Engineer: An exposed phenylalanine on the target, a protein adenylyltransferase, sits among the aromatic side chains of our 64-residue minibinder.

The target sequence: MDALSLLGKNTDMIKRRFGVVKIGVFGSYARREAGEESDVDVLVEFEKGRSTFDNFMDILFYLEELLGKKVDLITTSGLDRHIRPYVEKEVVWL

The starting binder: MELAANMIIRYFKNKYGDRFERVLRFFVKWLDGLMEEEEDEDSEEYKFFKMLRELFIEYLRARQ

Folding the sequences together gives this model.
């Protein structure tokens, strides 16, 4: 099962467990250009009060276990302003 | 301020074990985001984040 399908099947649990408003994939996986060794670029938006570093690391480690791949996790609030328009245009929200 | 940085490193070691250096690298990126949101480079919050970030980068460099 590919990373997008596996992540998609688990989005409801992720949202409930970690207090996530929305979760999406961008980068090579969103563009369908990913190779087998590509990191998975994931974007999350936390519910108010849930944007903590410990919660961020908990999700990161969960996603890497789930997907069996290295994950590059970014929050919507932490998204670099110079790349934000490009990421927001390409992200596939799940 | 070195005391605060050492306390944070100890916390990560206790909580994340062998993964603490990777966690610390992510925390440096987290501080970058906090500094960007603060915008006022003269604020005490910005100065604190910047100093912590510099101390953690030095800590990580010393372990190579």
């Amino acid at each position: 099962m590919d990373a997008l399908s596996l992540l998609g099947k688990n989005t409801d649990m992720i949202k409930r467990r970690f207090g996530v408003v929305k979760i999406g994939v961008f980068g090579s996986y969103a563009r369908r250009e990913a190779g087998e060794e590509s990191d998975v670029d994931v974007l999350v938006e936390f519910e108010k009060g849930r944007s903590t570093f410990d919660n961020f690391m908990d999700i990161l480690f969960y996603l890497e276990e789930l997907l069996g791949k290295k994950v590059d996790l970014i929050t919507t609030s932490g998204l670099d302003r110079h790349i934000r328009p490009y990421v927001e245009k390409e992200v596939v929200w799940l | 301020m070195e005391l605060a940085a050492n306390m944070i490193i100890r916390y990560f070691k206790n909580k994340y074990g062998d993964r603490f250096e990777r966690v610390l690298r992510f925390f440096v990126k987290w501080l970058d985001g906090l500094m960007e949101e603060e915008e006022d480079e003269d604020s005490e919050e910005y100065k604190f984040f910047k100093m912590l970030r510099e101390l953690f980068i030095e800590y990580l460099r010393a372990r190579q």

How do they meet?

Analyst: That residue is target Phe53, part of a hydrophobic helical patch with Phe56, Met57, Leu60 and Phe61. The binder's second helix lies across it, while its first helix reaches target Asp54. Every structure and outcome here is a computed prediction, with no laboratory measurement behind it.

Engineer: What does W30Y do on the binder's second helix?

Analyst: Predicted binding is stronger, and this becomes the reference, the design to beat. Binder Trp30 lay against target Ser51, Thr52, Phe53 and Phe56, whereas Tyr30 touches only Phe53. Elsewhere, binder Tyr11 settles against target Asp54, and binder Lys15 gains a salt bridge to target Asp58. The smaller ring may let the helices seat better.

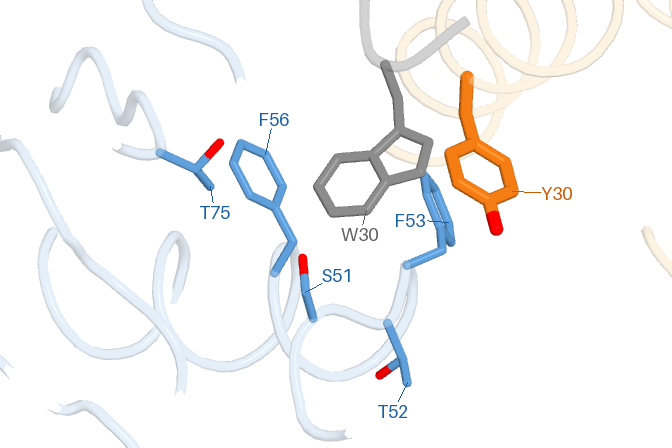
W30Y is shown with the old side chain in gray, the new in orange, and target Ser51, Thr52, Phe53 and Phe56 in blue. These views use one predicted model apiece and draw its polar contacts as dashes; the text goes by what most predictions agree on, which may be fewer bonds.

Engineer: Keeping that tyrosine, what about F26V, a helical turn away?

Analyst: The modelled interaction gets much weaker. Binder Val26 still meets target Phe56, Met57 and Leu60, but loses the ring's contact with Phe53, and the bridge to target Asp58 goes too. In this setting, the short side chain probably leaves the patch underfilled.

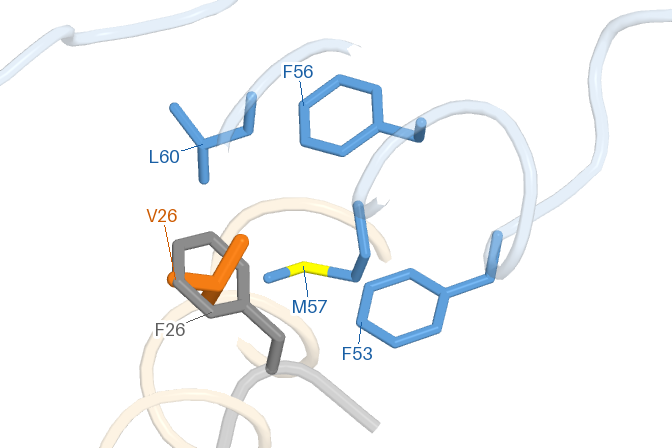
F26V is shown against target Phe53, Phe56, Met57 and Leu60.

Engineer: How does Y11F/R22H/F27G fare?

Analyst: Predicted binding is far weaker, with no reliable placement of the binder. In the reference, binder Tyr11 hydrogen-bonds to target Asp54, binder Arg22 pairs with target Glu64, and binder Phe27 leans on target Phe53. The mutations remove a hydroxyl, a dependable positive charge and a ring together, so their costs cannot be separated.

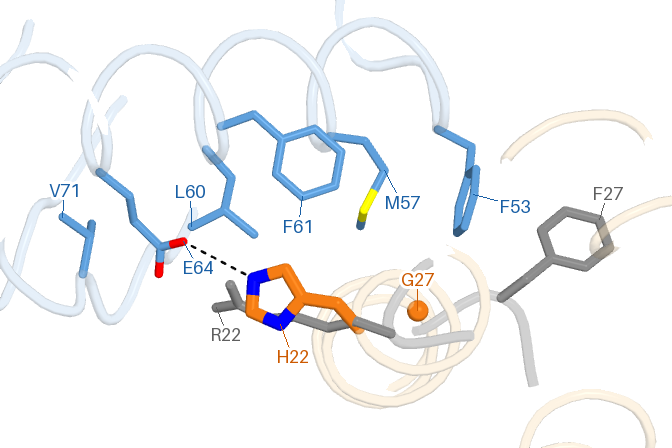
R22H and F27G appear with target Phe53, Met57, Phe61 and Glu64.

Engineer: And R19Y/R22E/F27I, all on the second helix?

Analyst: Again the modelled interaction gets much weaker, and the arrangement is too uncertain to read new contacts. Both binder arginines had rested on target Phe61, and binder Phe27 on target Phe53. Putting an acid where target Glu64 had a positive partner could cause repulsion, but this round doesn't isolate that.

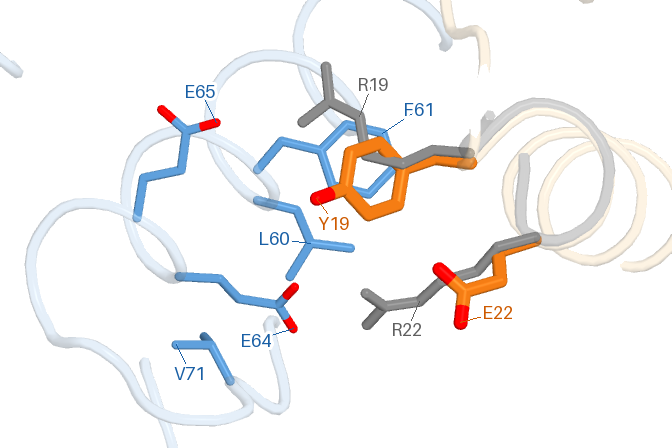
R22E and R19Y are overlaid on the earlier pose, near target Phe61, Glu64 and Glu65.

Engineer: What comes of R19M/R22L/F26V?

Analyst: Predicted binding is about the same, so the reference stays. Binder Met19 keeps the contact with target Phe61, while binder Leu22 gives up target Phe61 and Glu64. The binder shifts: its Val26 now reaches target Phe53, and its Tyr30 hydrogen-bonds to the backbone of target Ser51 and Phe53. The valine's cost apparently depends on its neighbours.

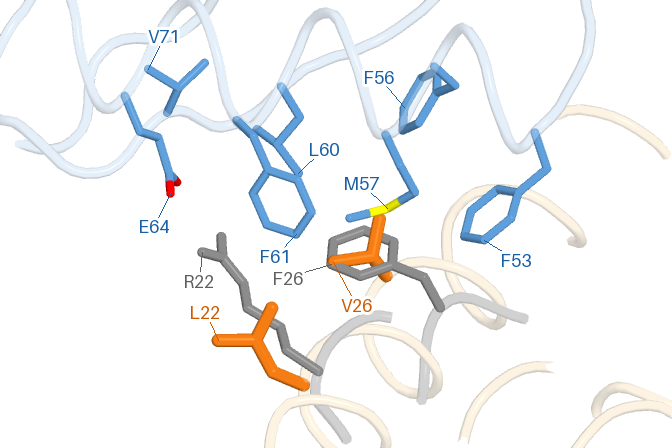
F26V and R22L are drawn with target Phe53, Phe56, Phe61 and Glu64.

Engineer: What about G33Q, further along that helix?

Analyst: The modelled interaction is essentially unchanged, and the mutation isn't kept. Neither glycine nor glutamine makes a lasting contact with the target here, so the added amide seems to have no partner.

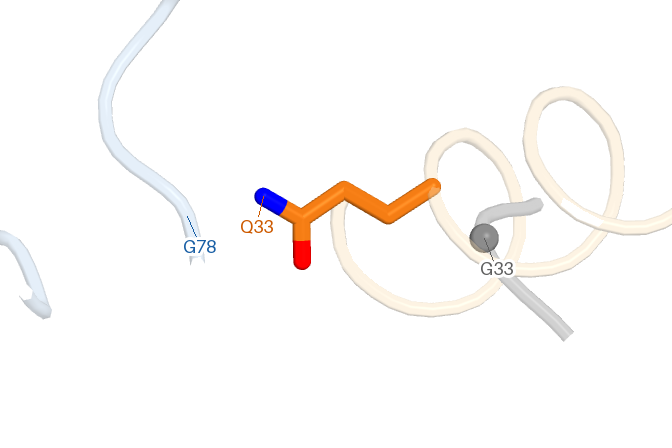
G33Q is shown near target Gly78.

Engineer: How does F26M/F27N/Y30L compare?

Analyst: It makes predicted binding much weaker. The binder moves, and its Met26 keeps target Phe56 but trades Phe53, Met57 and Leu60 for Asp72 and Leu73 on a target strand. Binder Asn27 and Leu30 still touch target Phe53, though binder Val23 no longer does. Removing these rings together plausibly spoils the fit to the patch.

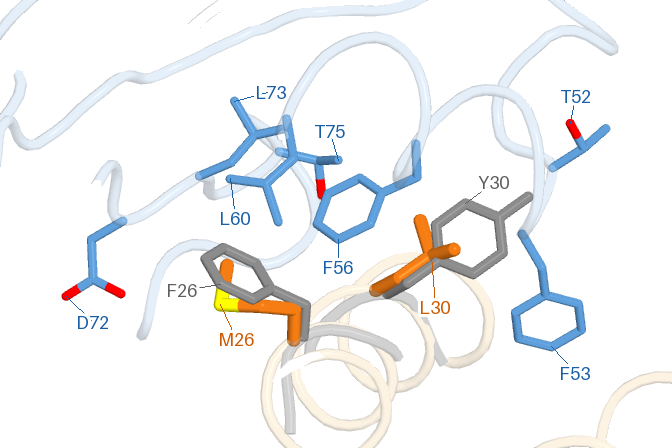
F26M and Y30L are shown with the old binder overlaid on the new pose, beside target Phe53, Phe56, Asp72 and Leu73.

Engineer: What happens with R22Y?

Analyst: The modelled interaction gets weaker. Binder Tyr22 rests on target Phe61 as the arginine did, but the salt bridge to target Glu64 disappears. Leaving that acid without a replacement partner is the likely cost.

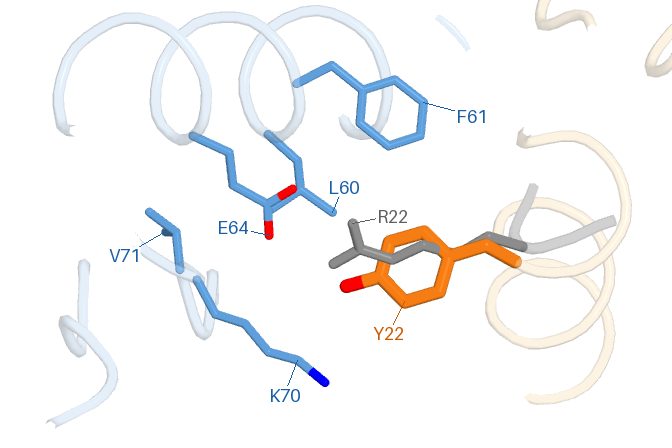
R22Y appears beside target Leu60, Phe61 and Glu64.

Engineer: And Y30I?

Analyst: Predicted binding is far weaker. Both binder side chains touch target Phe53, so the contacts alone don't explain it. A flat ring may suit this spot better than a branched aliphatic group.

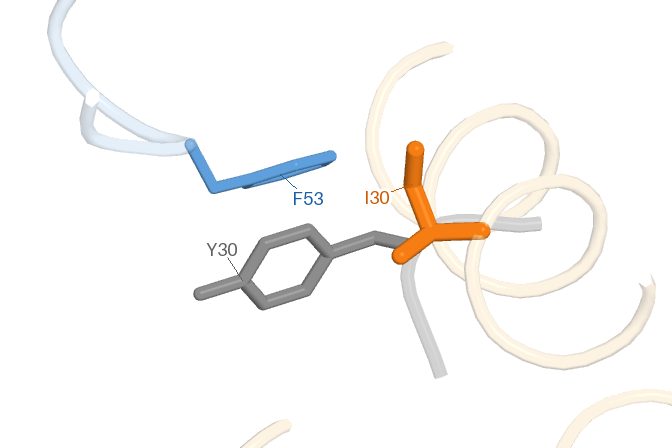
Y30I is drawn next to target Phe53.

Engineer: What does the charge reversal R19E do?

Analyst: It leaves the modelled interaction much weaker. Binder Arg19 lay against target Phe61, while Glu19 finds no stable contact. Arginine's long side chain can cover an aromatic face, as methionine's can, and a shorter, negatively charged one is probably ill suited to that.

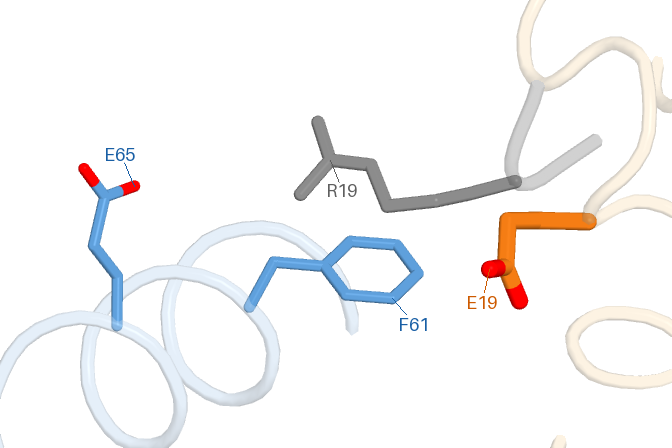
R19E is shown with target Phe61 and Glu65.

Engineer: What is the result for R22Y/F26V/G33Q?

Analyst: Predicted binding is much stronger, and this becomes the reference, with W30Y retained. Binder Tyr22 keeps target Phe61 and replaces the salt bridge to Glu64 with a hydrogen bond. Binder Val26 reaches target Phe53, Phe56, Met57 and Leu60, as the phenylalanine did. Binder Gln33 now hydrogen-bonds to the backbone of target Leu73 and Thr75 and to the Thr75 side chain, while touching Ile74 and Gly78. An amide suits an exposed strand because it both donates and accepts hydrogen bonds.

Binder Tyr30 also gains target Phe56 and a hydrogen bond to the Phe53 backbone, although binder Lys15 loses its salt bridges. Singly, these mutations were harmful or neutral, so the benefit depends on combining them. Perhaps the smaller valine lets the helix settle where the polar groups can reach partners.

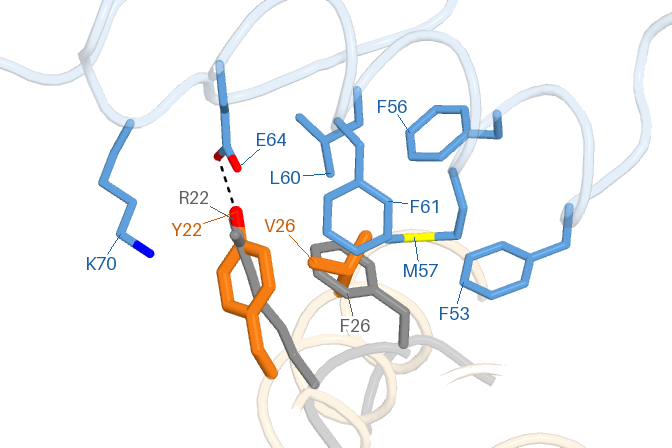
F26V and R22Y are shown against target Phe53, Phe56, Met57, Leu60, Phe61 and Glu64.

Engineer: From that reference, what does F27I/E36D/E37Y do?

Analyst: The modelled interaction gets far weaker, with no trustworthy pose. Previously, binder Phe27 touched target Phe53, and binder Glu37 hydrogen-bonded to target Ser77. Binder Glu36 lay along target Gly78 through Arg81, forming a salt bridge and hydrogen bonds with that arginine. Disturbing any of these could contribute.

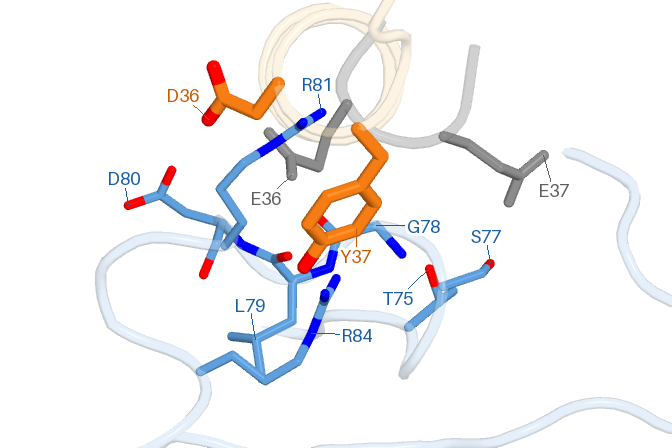
E36D and E37Y are overlaid on the earlier pose, near target Ser77, Gly78, Asp80 and Arg81.

Engineer: How about K15H/Y22Q/E36R?

Analyst: Predicted binding is much weaker. Binder His15, like the lysine, only grazes target Asp54. Binder Gln22 keeps target Phe61 but loses Glu64. Binder Arg36 exchanges the glutamate's network for a hydrogen bond to the target Gly78 backbone, and binder Gln33 loses part of its hold on the strand. Repulsion from target Arg81 is plausible, though not isolated here.

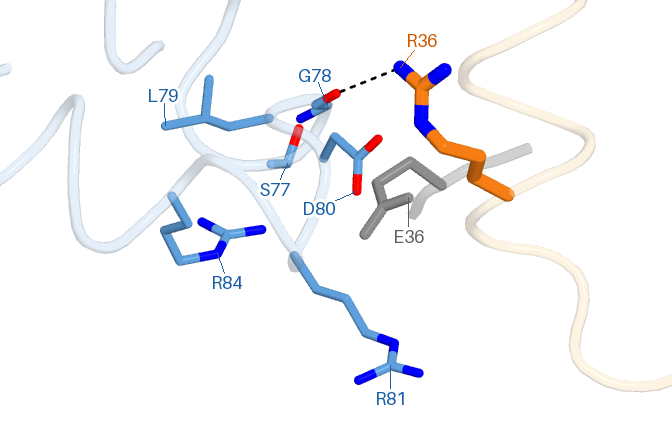
E36R is drawn with target Gly78, Asp80, Arg81 and Arg84.

Engineer: What follows from Y30L/E37V/E39Q?

Analyst: A much weaker modelled interaction. Binder Leu30 still touches target Phe53 but loses the backbone hydrogen bond and target Phe56. Binder Val37 lets go of target Ser77, and binder Gln33 loses its bonds to the strand's backbone. In the binder's loop, Gln39 meets target Arg81 more fully than the glutamate did, evidently without compensating.

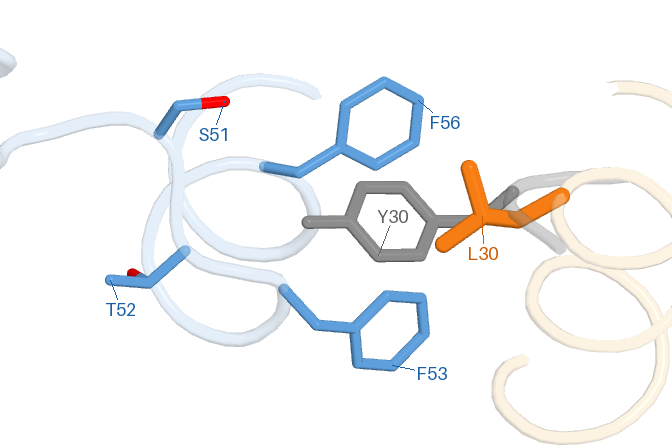
Y30L appears with target Ser51, Thr52, Phe53 and Phe56.

Engineer: And the round with Y30F/E36N/R61K?

Analyst: Predicted binding holds about level, and the reference stays. Binder Phe30 lacks the hydrogen bond but still covers target Phe53 and Phe56, suggesting that the ring matters more than the hydroxyl. Binder Asn36 loses target Arg81, yet touches Gly78 and Asp80 and bonds to the Gly78 backbone, so the salt bridge seems dispensable in this combination. Binder position 61, on the third helix, has no persistent target contact either way.

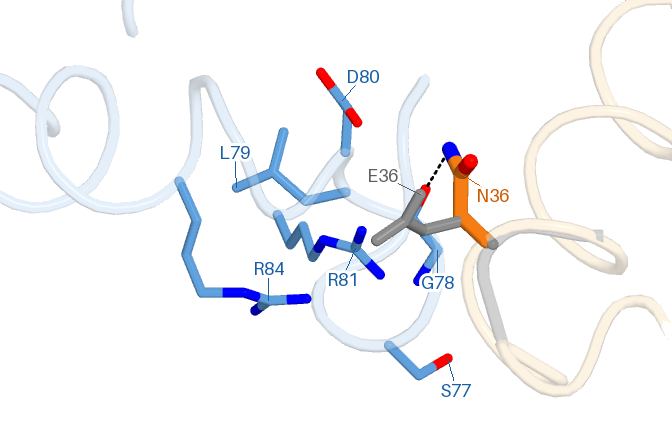
E36N is shown near target Gly78, Leu79, Asp80 and Arg81.

Engineer: What does Y16R do on the first helix?

Analyst: The modelled interaction gets much weaker. Binder Arg16 keeps the tyrosine's contacts with target Met57 and Phe61 and adds salt bridges to Asp54 and Asp58, while binder Tyr30 loses its hydrogen bond to the target backbone. Those contacts don't readily explain so large a drop. Possibly exposed charge pairs cannot replace the fit of a ring.

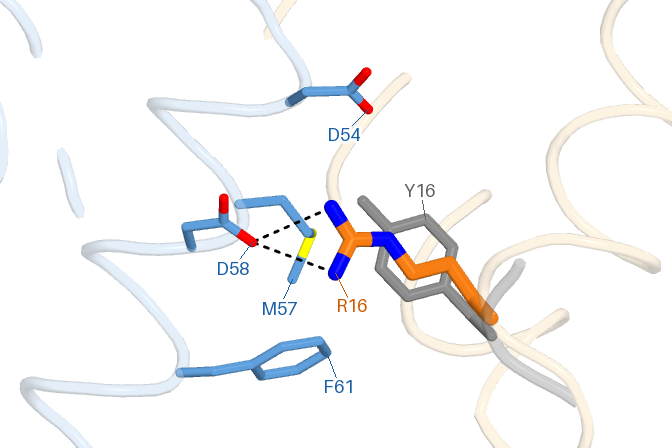
Y16R is drawn with target Asp54, Met57, Asp58 and Phe61.

Engineer: How does Y16N/F27W/E39Q turn out?

Analyst: Predicted binding is far weaker. Binder Asn16 loses target Met57 and Phe61, while binder Trp27 still meets target Phe53, and binder position 39 still only brushes target Arg81. That fits a need for a ring at binder position 16, although the other mutations may share the blame.

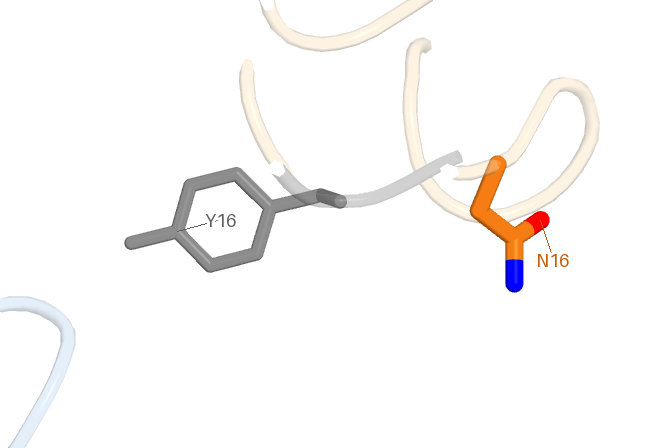
Y16N is shown with the old binder overlaid on the new pose and no target residue near enough to draw.

Engineer: Which design comes out best overall?

Analyst: The one carrying R22Y/F26V/W30Y/G33Q. Its predicted binding is much stronger than the starting binder's, and its interface is modelled with confidence.

Its sequence: MELAANMIIRYFKNKYGDRFEYVLRVFVKYLDQLMEEEEDEDSEEYKFFKMLRELFIEYLRARQ

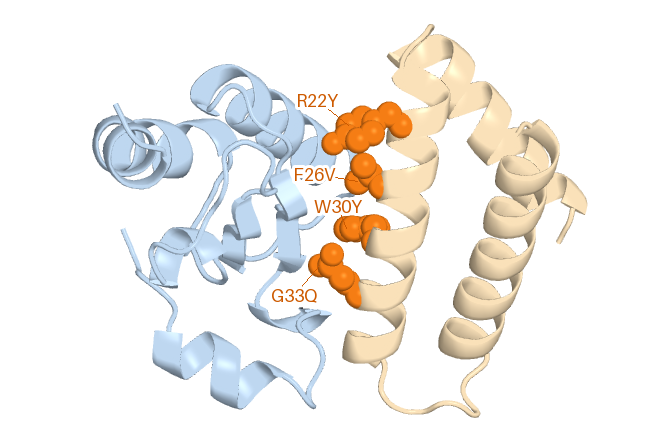
The whole final complex has the target in pale blue and the binder in pale orange, with side chains that differ from the start as orange spheres.

Engineer: So what does this target want from a binder?

Analyst: The predictions favor hydrophobic cover for the target patch from Phe53 to Phe61. On the binder, that means tyrosine at 16, tyrosine or phenylalanine at 30, and a long side chain such as arginine at 19. Binder Phe12, Val23 and Phe27 complete the cover, though no round isolates their contributions.

Around that core, they favor polar partners: binder Tyr11 for target Asp54, binder Tyr22 for target Glu64, binder Gln33 for the target strand at Leu73 to Thr75, and binder Glu36 and Glu37 for target Ser77 through Arg81. Asparagine appears tolerable at binder position 36. Binder Tyr22, Val26 and Gln33 are favored as a set, since none helps alone.

They argue against an acid at binder position 19, aliphatic replacements at 30, trading the ring at 16 for extra salt bridges, and stripping several rings from the core at once.